# An antibody against the strands and helices of a DUF493 protein

The site on this DUF493 domain-containing protein from Flavobacteriia poses a problem of mixed chemistry. Its strands present lysine, arginine and hydroxyl groups, which need polar partners once buried, while the neighbouring helices and chain ends offer leucines and aromatic rings. One antibody Fv must complement both surfaces.

Target sequence: MAKKQYNFDKLMELLSKEPWPQVYYFKFIVPADNKLIARVQSLFNSQEANISMRRSSKGKYITISAKEMMLSAESVVERYKKASEIEGIISL

Starting Fv: VH: EVQLVQSGAEVKKPGASVKVSCEASGYTSIRYIMNWVRQATGQGPEWMGWMGPGGEYTGYAQKFQGRVTLTGDTSISTAYMELSSLRSEDTAVYYCARTDLGTPDNNYFYLDLWGRGTLVTVSS VL: DIVMTQSPSILSASVGDRVTITCRASQTIEDYLAWYQQKPAEAPKLLIYKASTLYSGVPSRFSGSGSGTEFTLTISSLQPDDFGIYYCQQDDHLILNFGQGTKVEIK

Modelled complex:
Amino acid sequence: MAKKQYNFDKLMELLSKEPWPQVYYFKFIVPADNKLIARVQSLFNSQEANISMRRSSKGKYITISAKEMMLSAESVVERYKKASEIEGIISL
Amino acid sequence: EVQLVQSGAEVKKPGASVKVSCEASGYTSIRYIMNWVRQATGQGPEWMGWMGPGGEYTGYAQKFQGRVTLTGDTSISTAYMELSSLRSEDTAVYYCARTDLGTPDNNYFYLDLWGRGTLVTVSS
Amino acid sequence: DIVMTQSPSILSASVGDRVTITCRASQTIEDYLAWYQQKPAEAPKLLIYKASTLYSGVPSRFSGSGSGTEFTLTISSLQPDDFGIYYCQQDDHLILNFGQGTKVEIK
């Protein structure tokens, strides 16, 4: 069964209307589990992306924000596809 | 010009449901979260929930869990809020309001664009 | 859950006065705080985010300060257009909590 995610064809259509390259702001929410956090971090090249994290007030969730120069709509969609493989992720 | 255009006022009886629409006019982007906030006369705003850019993710305030449903139709850039089992205490102005995910950095979630509101009156 | 408490509930002031409104959080919220202005029969409008960052187009007489649990909104010289109700808002991972409001009215 496919995981809950964006309609990637629709996402591609919307992103293709944007100018590229651009700085893209990724925001993901995952359970506060070190393995899940590490998987989200591994989606990004630490030399290319500016990553920040914020823990929820009750400590159950982490928001991971990444600011990265993206060359194309396709590269952004590919990133969302890889993120969709992570259990419990909300991709914003 | 980007704006949020909401459906018109509604009058409902207790026990009914209401569905309010909110259309993003002008620039449409997947880079925002749509929030719903209500405000009864003389009261502060009360956050009801959020819906993610593609409509695939939602979150609800505990008070409304089980009665509120947020949906969207991306083909017409429209979000919907449906509130069921209406009571007189649900009489309020209902706003849609967006959070722009493209800015700011560092996980700040604030409401930079609001609809004009939809008055929902629940009366016998 | 995080409770936001504003003071005072009502503030009477004259044009030209310096006005200060306080917002307190039930626990530390660092600087995840925004301020809104609501005029009669209108939706709220964003004034300040990140506790102290002025939103685009907002007059410079508005300023915000604070972090942790205590925050202030200051209007350096009150103008006729500034009467209305002011709300603070905190976010906690997409959950939004508003204060109960402070009404600023003409003396």

Residues are numbered sequentially along each chain. All structures are computed, and every outcome reflects a prediction about the interface, with no affinity measured. Each mutant is made from and compared with the parent, the best design up to that point.

## The strand face and the amino-terminal flank

With heavy-chain Phe109Trp + light-chain Asp92Trp, predicted binding is much weaker. In the parent, the phenylalanine rests against target Lys27 and the aspartate hydrogen-bonds to target Ser57. The mutant has no reliable pose, so crowding by either indole is only a conjecture.

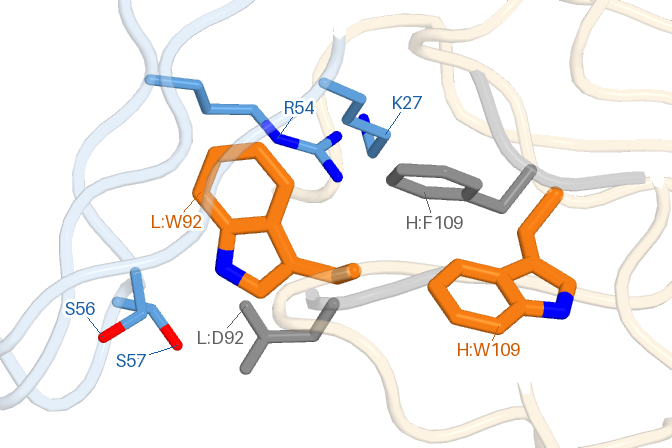
Heavy-chain Phe109Trp + light-chain Asp92Trp near target Lys27 and Ser57, with old side chains gray, new ones orange and target residues blue. Each close-up shows one of several predicted models, with close polar atoms joined by dashes; the text follows the consensus of the predictions, so the two can differ.

Heavy-chain Gly54Ile makes predicted binding stronger. The glycine in CDR2 has no stable contact, whereas isoleucine lies against target Tyr6, probably burying exposed nonpolar surface. Heavy-chain Tyr57 also gains a hydrogen bond to the backbone of target Ile89, and heavy-chain Thr74, in the framework, reaches target Lys10. This mutant becomes the parent.

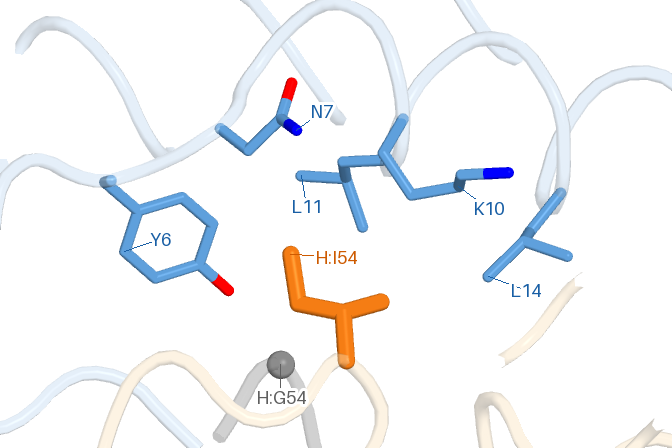
Heavy-chain Gly54Ile beside target Tyr6, Lys10 and Leu11.

Computed binding is essentially unchanged by heavy-chain Tyr57Trp. The larger ring keeps target Ile90 but exchanges target Tyr6, Ser91 and the Ile89 hydrogen bond for contacts with target Lys3 and Lys4. The trade appears even, and tyrosine stays.

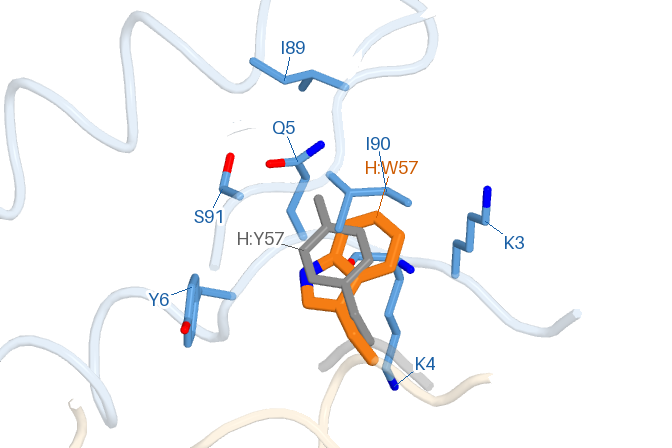
Heavy-chain Tyr57Trp among target Lys3, Lys4, Tyr6 and Ile90.

## Around target Lys27 and the rim

Computed binding goes up with heavy-chain Asn106Pro + Phe109Tyr. Proline gives up the asparagine's hydrogen bond to target Ser52, stays against target Ser65 and makes a backbone hydrogen bond to target Lys27, on which the new tyrosine rests as phenylalanine did. Proline may stiffen CDR3 in a useful shape, although neither mutation is isolated here. Both pass into the parent, even though heavy-chain Arg31 loses a salt bridge with target Glu18.

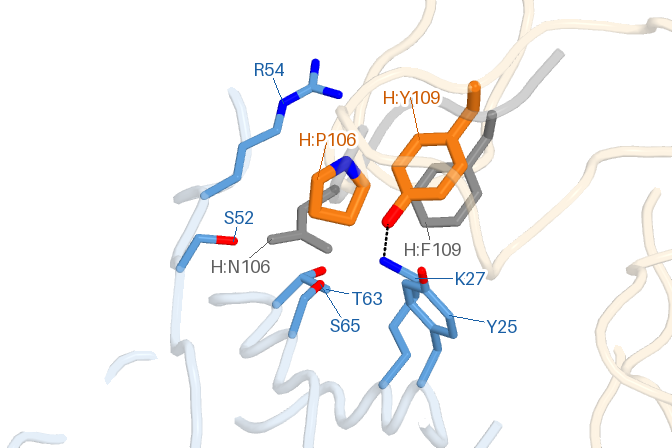
Heavy-chain Asn106Pro + Phe109Tyr with target Lys27, Ser52 and Ser65.

For heavy-chain Leu101His + light-chain Asp91Ser, computed binding goes down sharply. Histidine still touches target Leu92 but replaces packing against target Lys27 with a backbone hydrogen bond. Serine loses both the salt bridge and the backbone hydrogen bond to target Arg54. Removing that arginine's counter-charge is a plausible cause, though the histidine may share the cost.

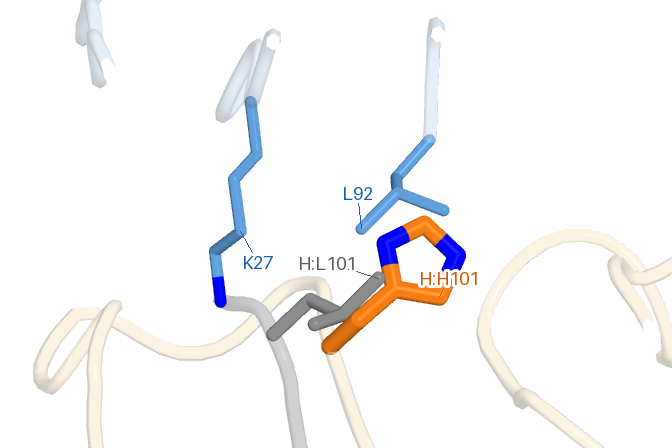
Heavy-chain Leu101His beside target Lys27 and Leu92.

Predicted binding is far weaker for heavy-chain Glu56Lys + light-chain Asp92Tyr. The parent's glutamate contacts target Tyr6 and makes a backbone hydrogen bond to target Lys4, while its aspartate holds target Ser57. No dependable pose emerges for the mutant. Removing two acids and adding a lysine may suit this basic surface poorly.

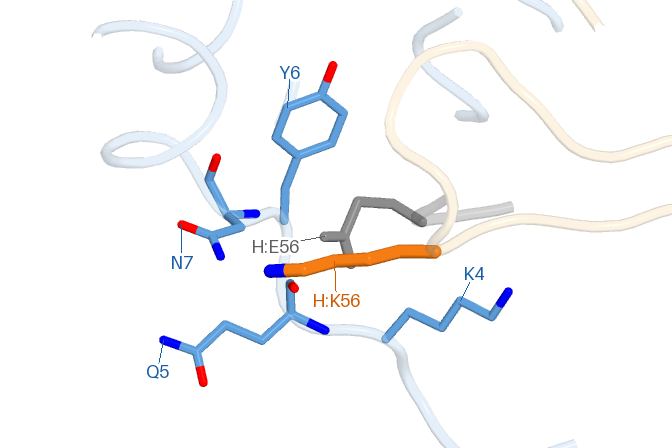
Heavy-chain Glu56Lys, superimposed on the parent's pose, near target Lys4 and Tyr6.

Heavy-chain Thr58Arg + Thr103Lys sends computed binding down. Position 58 has no lasting contact before or after, and position 103 only grazes target Tyr25. Elsewhere, heavy-chain Pro53 leaves target Leu92 and light-chain His93 leaves target Tyr61. The mutated residues' own contacts do not explain the result, though added positive charge may contribute.

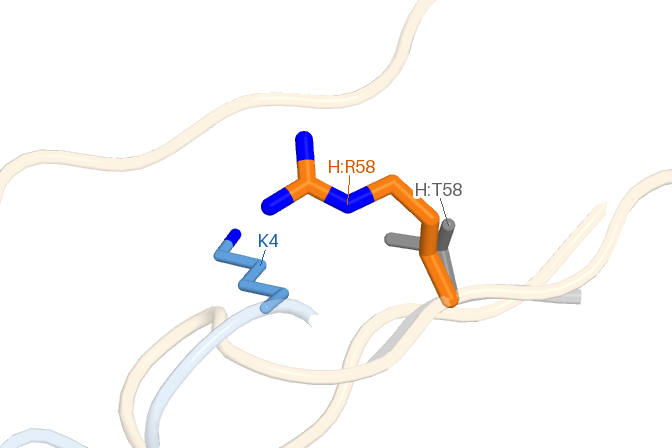
Heavy-chain Thr58Arg with target Lys4.

## The CDR3 loops along the strands

Computed binding goes down steeply with heavy-chain Asn107Val + light-chain Asp92Leu. Valine meets target Lys27 and Thr63 instead of target Arg54, and leucine cannot reproduce the aspartate's hydrogen bonds to target Ser57. Light-chain His93 also lets go of target Arg54. Together, the nonpolar side chains seem to unsettle a polar network, despite some new hydrogen bonds nearby.

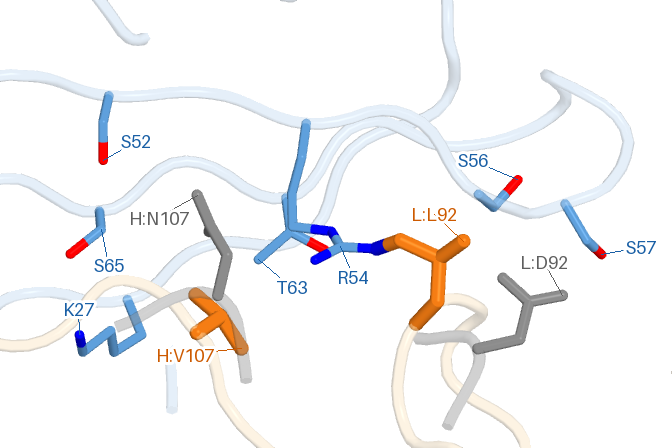
Heavy-chain Asn107Val + light-chain Asp92Leu around target Arg54, Ser57 and Thr63.

Heavy-chain Pro106Asp gives weaker predicted binding. Like the original asparagine, aspartate hydrogen-bonds to target Ser52 and touches target Ser65, but it lacks the backbone bond to target Lys27. This single mutation supports a role for proline, perhaps in shaping the loop, and shows that an acid does not automatically help on a basic surface.

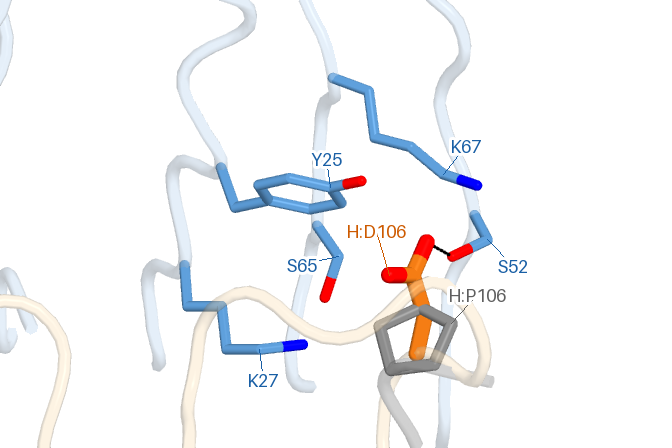
Heavy-chain Pro106Asp near target Lys27, Ser52 and Ser65.

Heavy-chain Gly102Asp leaves computed binding about level. Aspartate lies against target Tyr25, which glycine only brushes, but the cost of desolvating a carboxylate may cancel the added contact. The parent keeps glycine.

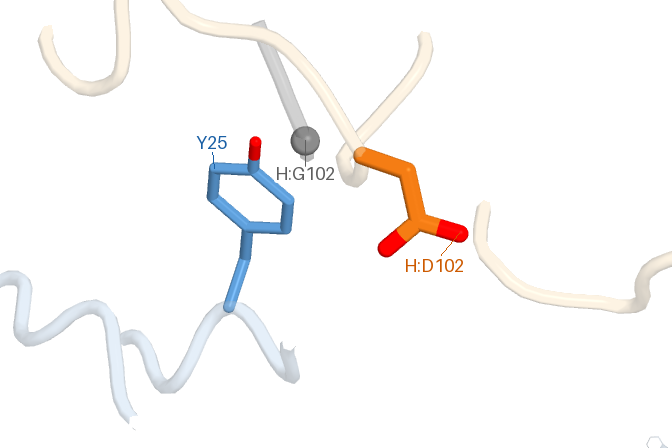
Heavy-chain Gly102Asp beside target Tyr25.

## Heavy-chain CDR2 and its CDR3 partners

Predicted binding scarcely moves with heavy-chain Pro53Met + Tyr57Trp, and the pair is not adopted. Methionine loses proline's contact with target Leu92, while tryptophan again keeps target Ile90 and turns toward target Lys3. Heavy-chain Ile54 shifts from target Tyr6 to target Tyr80 and Leu92, suggesting that this nonpolar patch accepts more than one arrangement.

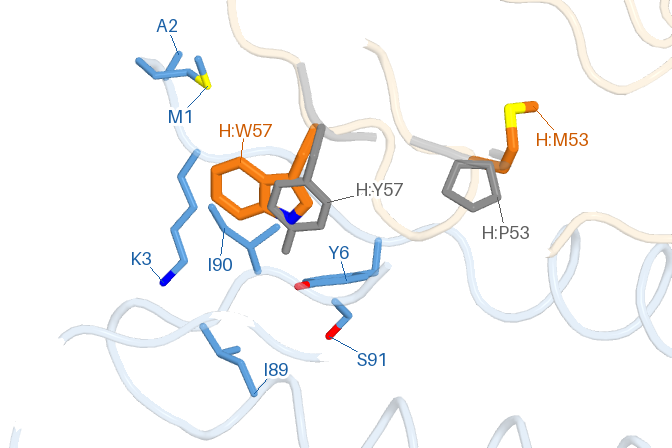
Heavy-chain Pro53Met + Tyr57Trp near target Lys3, Tyr6 and Ile90.

Heavy-chain Tyr57Gly + Pro106Ala makes predicted binding much weaker. Glycine forfeits the ring's contacts with target Tyr6 and Ile89 through Ser91. Alanine preserves the backbone bond to target Lys27 but no longer reaches target Ser65. The missing ring is the larger loss of contact, although both mutations could also loosen their loops.

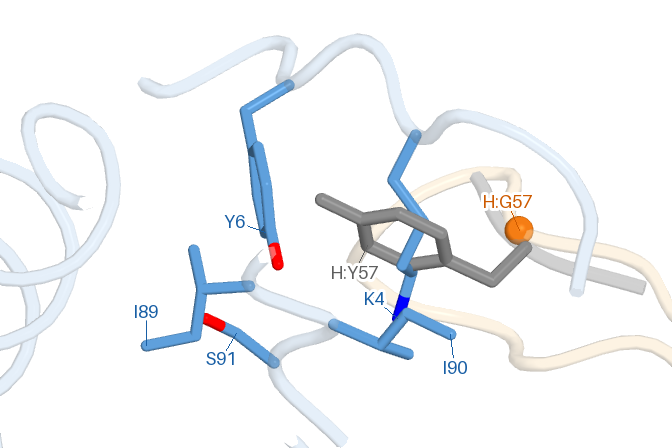
Heavy-chain Tyr57Gly with target Tyr6, Ile89, Ile90 and Ser91.

With heavy-chain Tyr109Thr + light-chain Asp92Glu, computed binding holds roughly steady, and the parent stands. Threonine loses the contact with target Lys27, while glutamate preserves the hydrogen bonds to target Ser57 and also touches target Ser56. Unless the effects offset each other, the ring is dispensable and either acid serves.

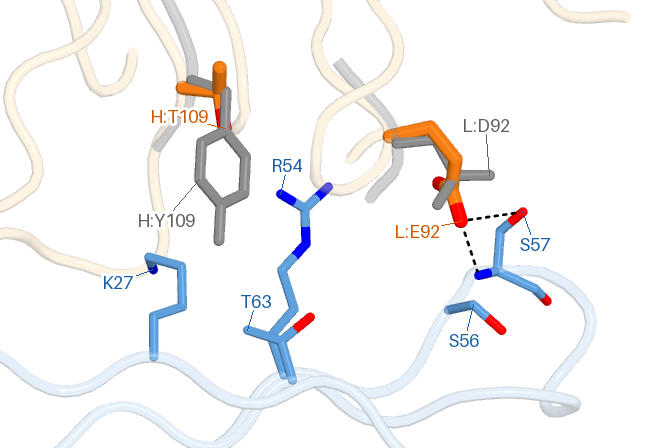
Light-chain Asp92Glu + heavy-chain Tyr109Thr near target Lys27, Ser56 and Ser57.

Predicted binding is weaker with heavy-chain Thr58Ile + Asn107Asp. Isoleucine gains a main-chain hydrogen bond with target Ala2, where threonine has no stable contact. Aspartate keeps the backbone bond to target Arg54 and adds a hydrogen bond to target Ser65, but stops packing against the arginine. Heavy-chain Leu101 also leaves target Lys27, so lost packing may outweigh the new bonds.

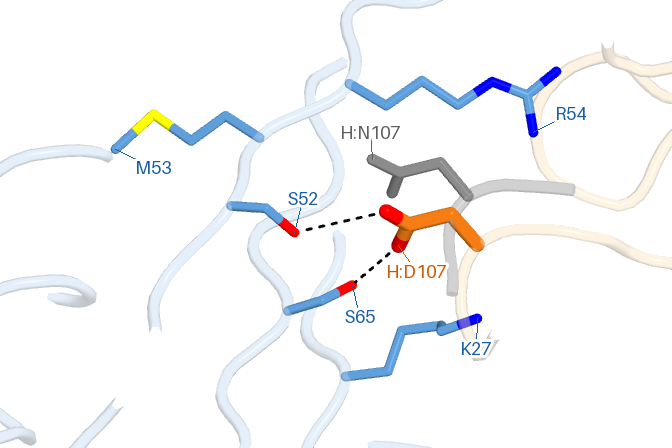
Heavy-chain Asn107Asp among target Lys27, Arg54 and Ser65.

Computed binding goes up for heavy-chain Gly102Asn + light-chain His93Asn, and both mutations are kept. The heavy-chain asparagine settles against target Tyr25, as aspartate did, but without a charge. The light-chain asparagine retains packing on target Arg54 and a hydrogen bond to target Thr63, while shedding histidine's other contacts along these strands. Heavy-chain Ile30 gains a backbone hydrogen bond to target Glu18. The contacts do not reveal which mutation is responsible.

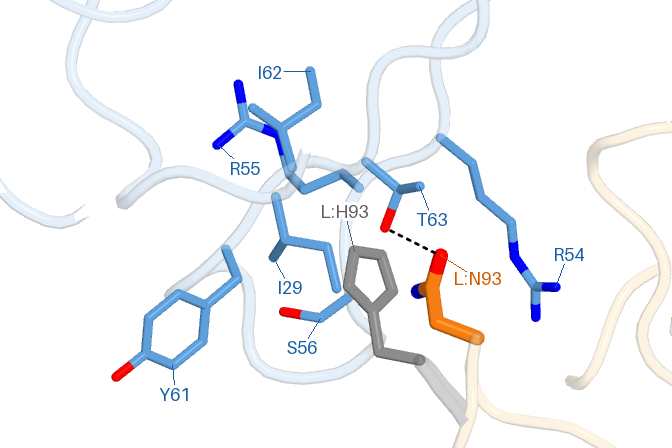
Light-chain His93Asn with target Arg54, Tyr61 and Thr63.

## The assembled interface

The best design combines heavy-chain Gly54Ile + Gly102Asn + Asn106Pro + Phe109Tyr with light-chain His93Asn. Its predicted binding is far stronger than that of the starting Fv, and its interface is modelled with confidence.

Final Fv: VH: EVQLVQSGAEVKKPGASVKVSCEASGYTSIRYIMNWVRQATGQGPEWMGWMGPIGEYTGYAQKFQGRVTLTGDTSISTAYMELSSLRSEDTAVYYCARTDLNTPDPNYYYLDLWGRGTLVTVSS VL: DIVMTQSPSILSASVGDRVTITCRASQTIEDYLAWYQQKPAEAPKLLIYKASTLYSGVPSRFSGSGSGTEFTLTISSLQPDDFGIYYCQQDDNLILNFGQGTKVEIK

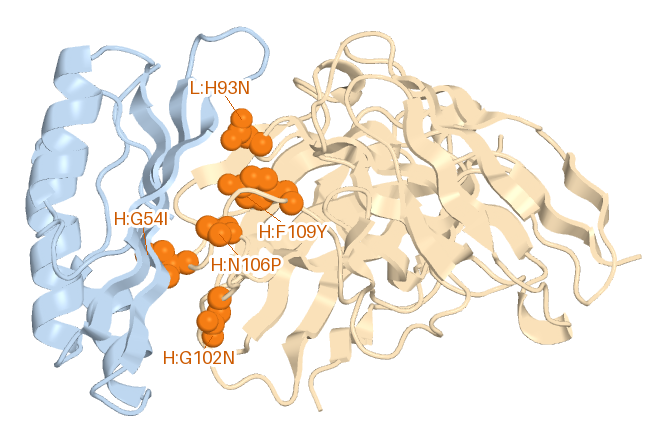
The final complex, with the target pale blue, the binder pale orange and side chains that differ from the start as orange spheres.

On the nonpolar flank, the predictions favor a hydrophobic side chain at heavy-chain 54 against target Tyr6 and Leu11, and an aromatic ring, tyrosine or tryptophan, at heavy-chain 57 against target Ile90. Heavy-chain Ile30 covers the helix at target Leu14 and Leu15, while heavy-chain Trp50 and Leu101 meet target Leu92.

On the strands, they favor proline at heavy-chain 106, whose backbone engages target Lys27, and acids at light-chain 91 and 92 for target Arg54 and Ser57. Neutral amides at heavy-chain 102 and 107 and light-chain 93 fit against target Tyr25, Arg54 and Thr63, although these preferences, like those for the acids, rest on paired mutations.

The predictions disfavor aspartate at heavy-chain 106, and combinations that add positive charge at the rim, remove the ring at heavy-chain 57 or replace the light-chain acids with uncharged side chains.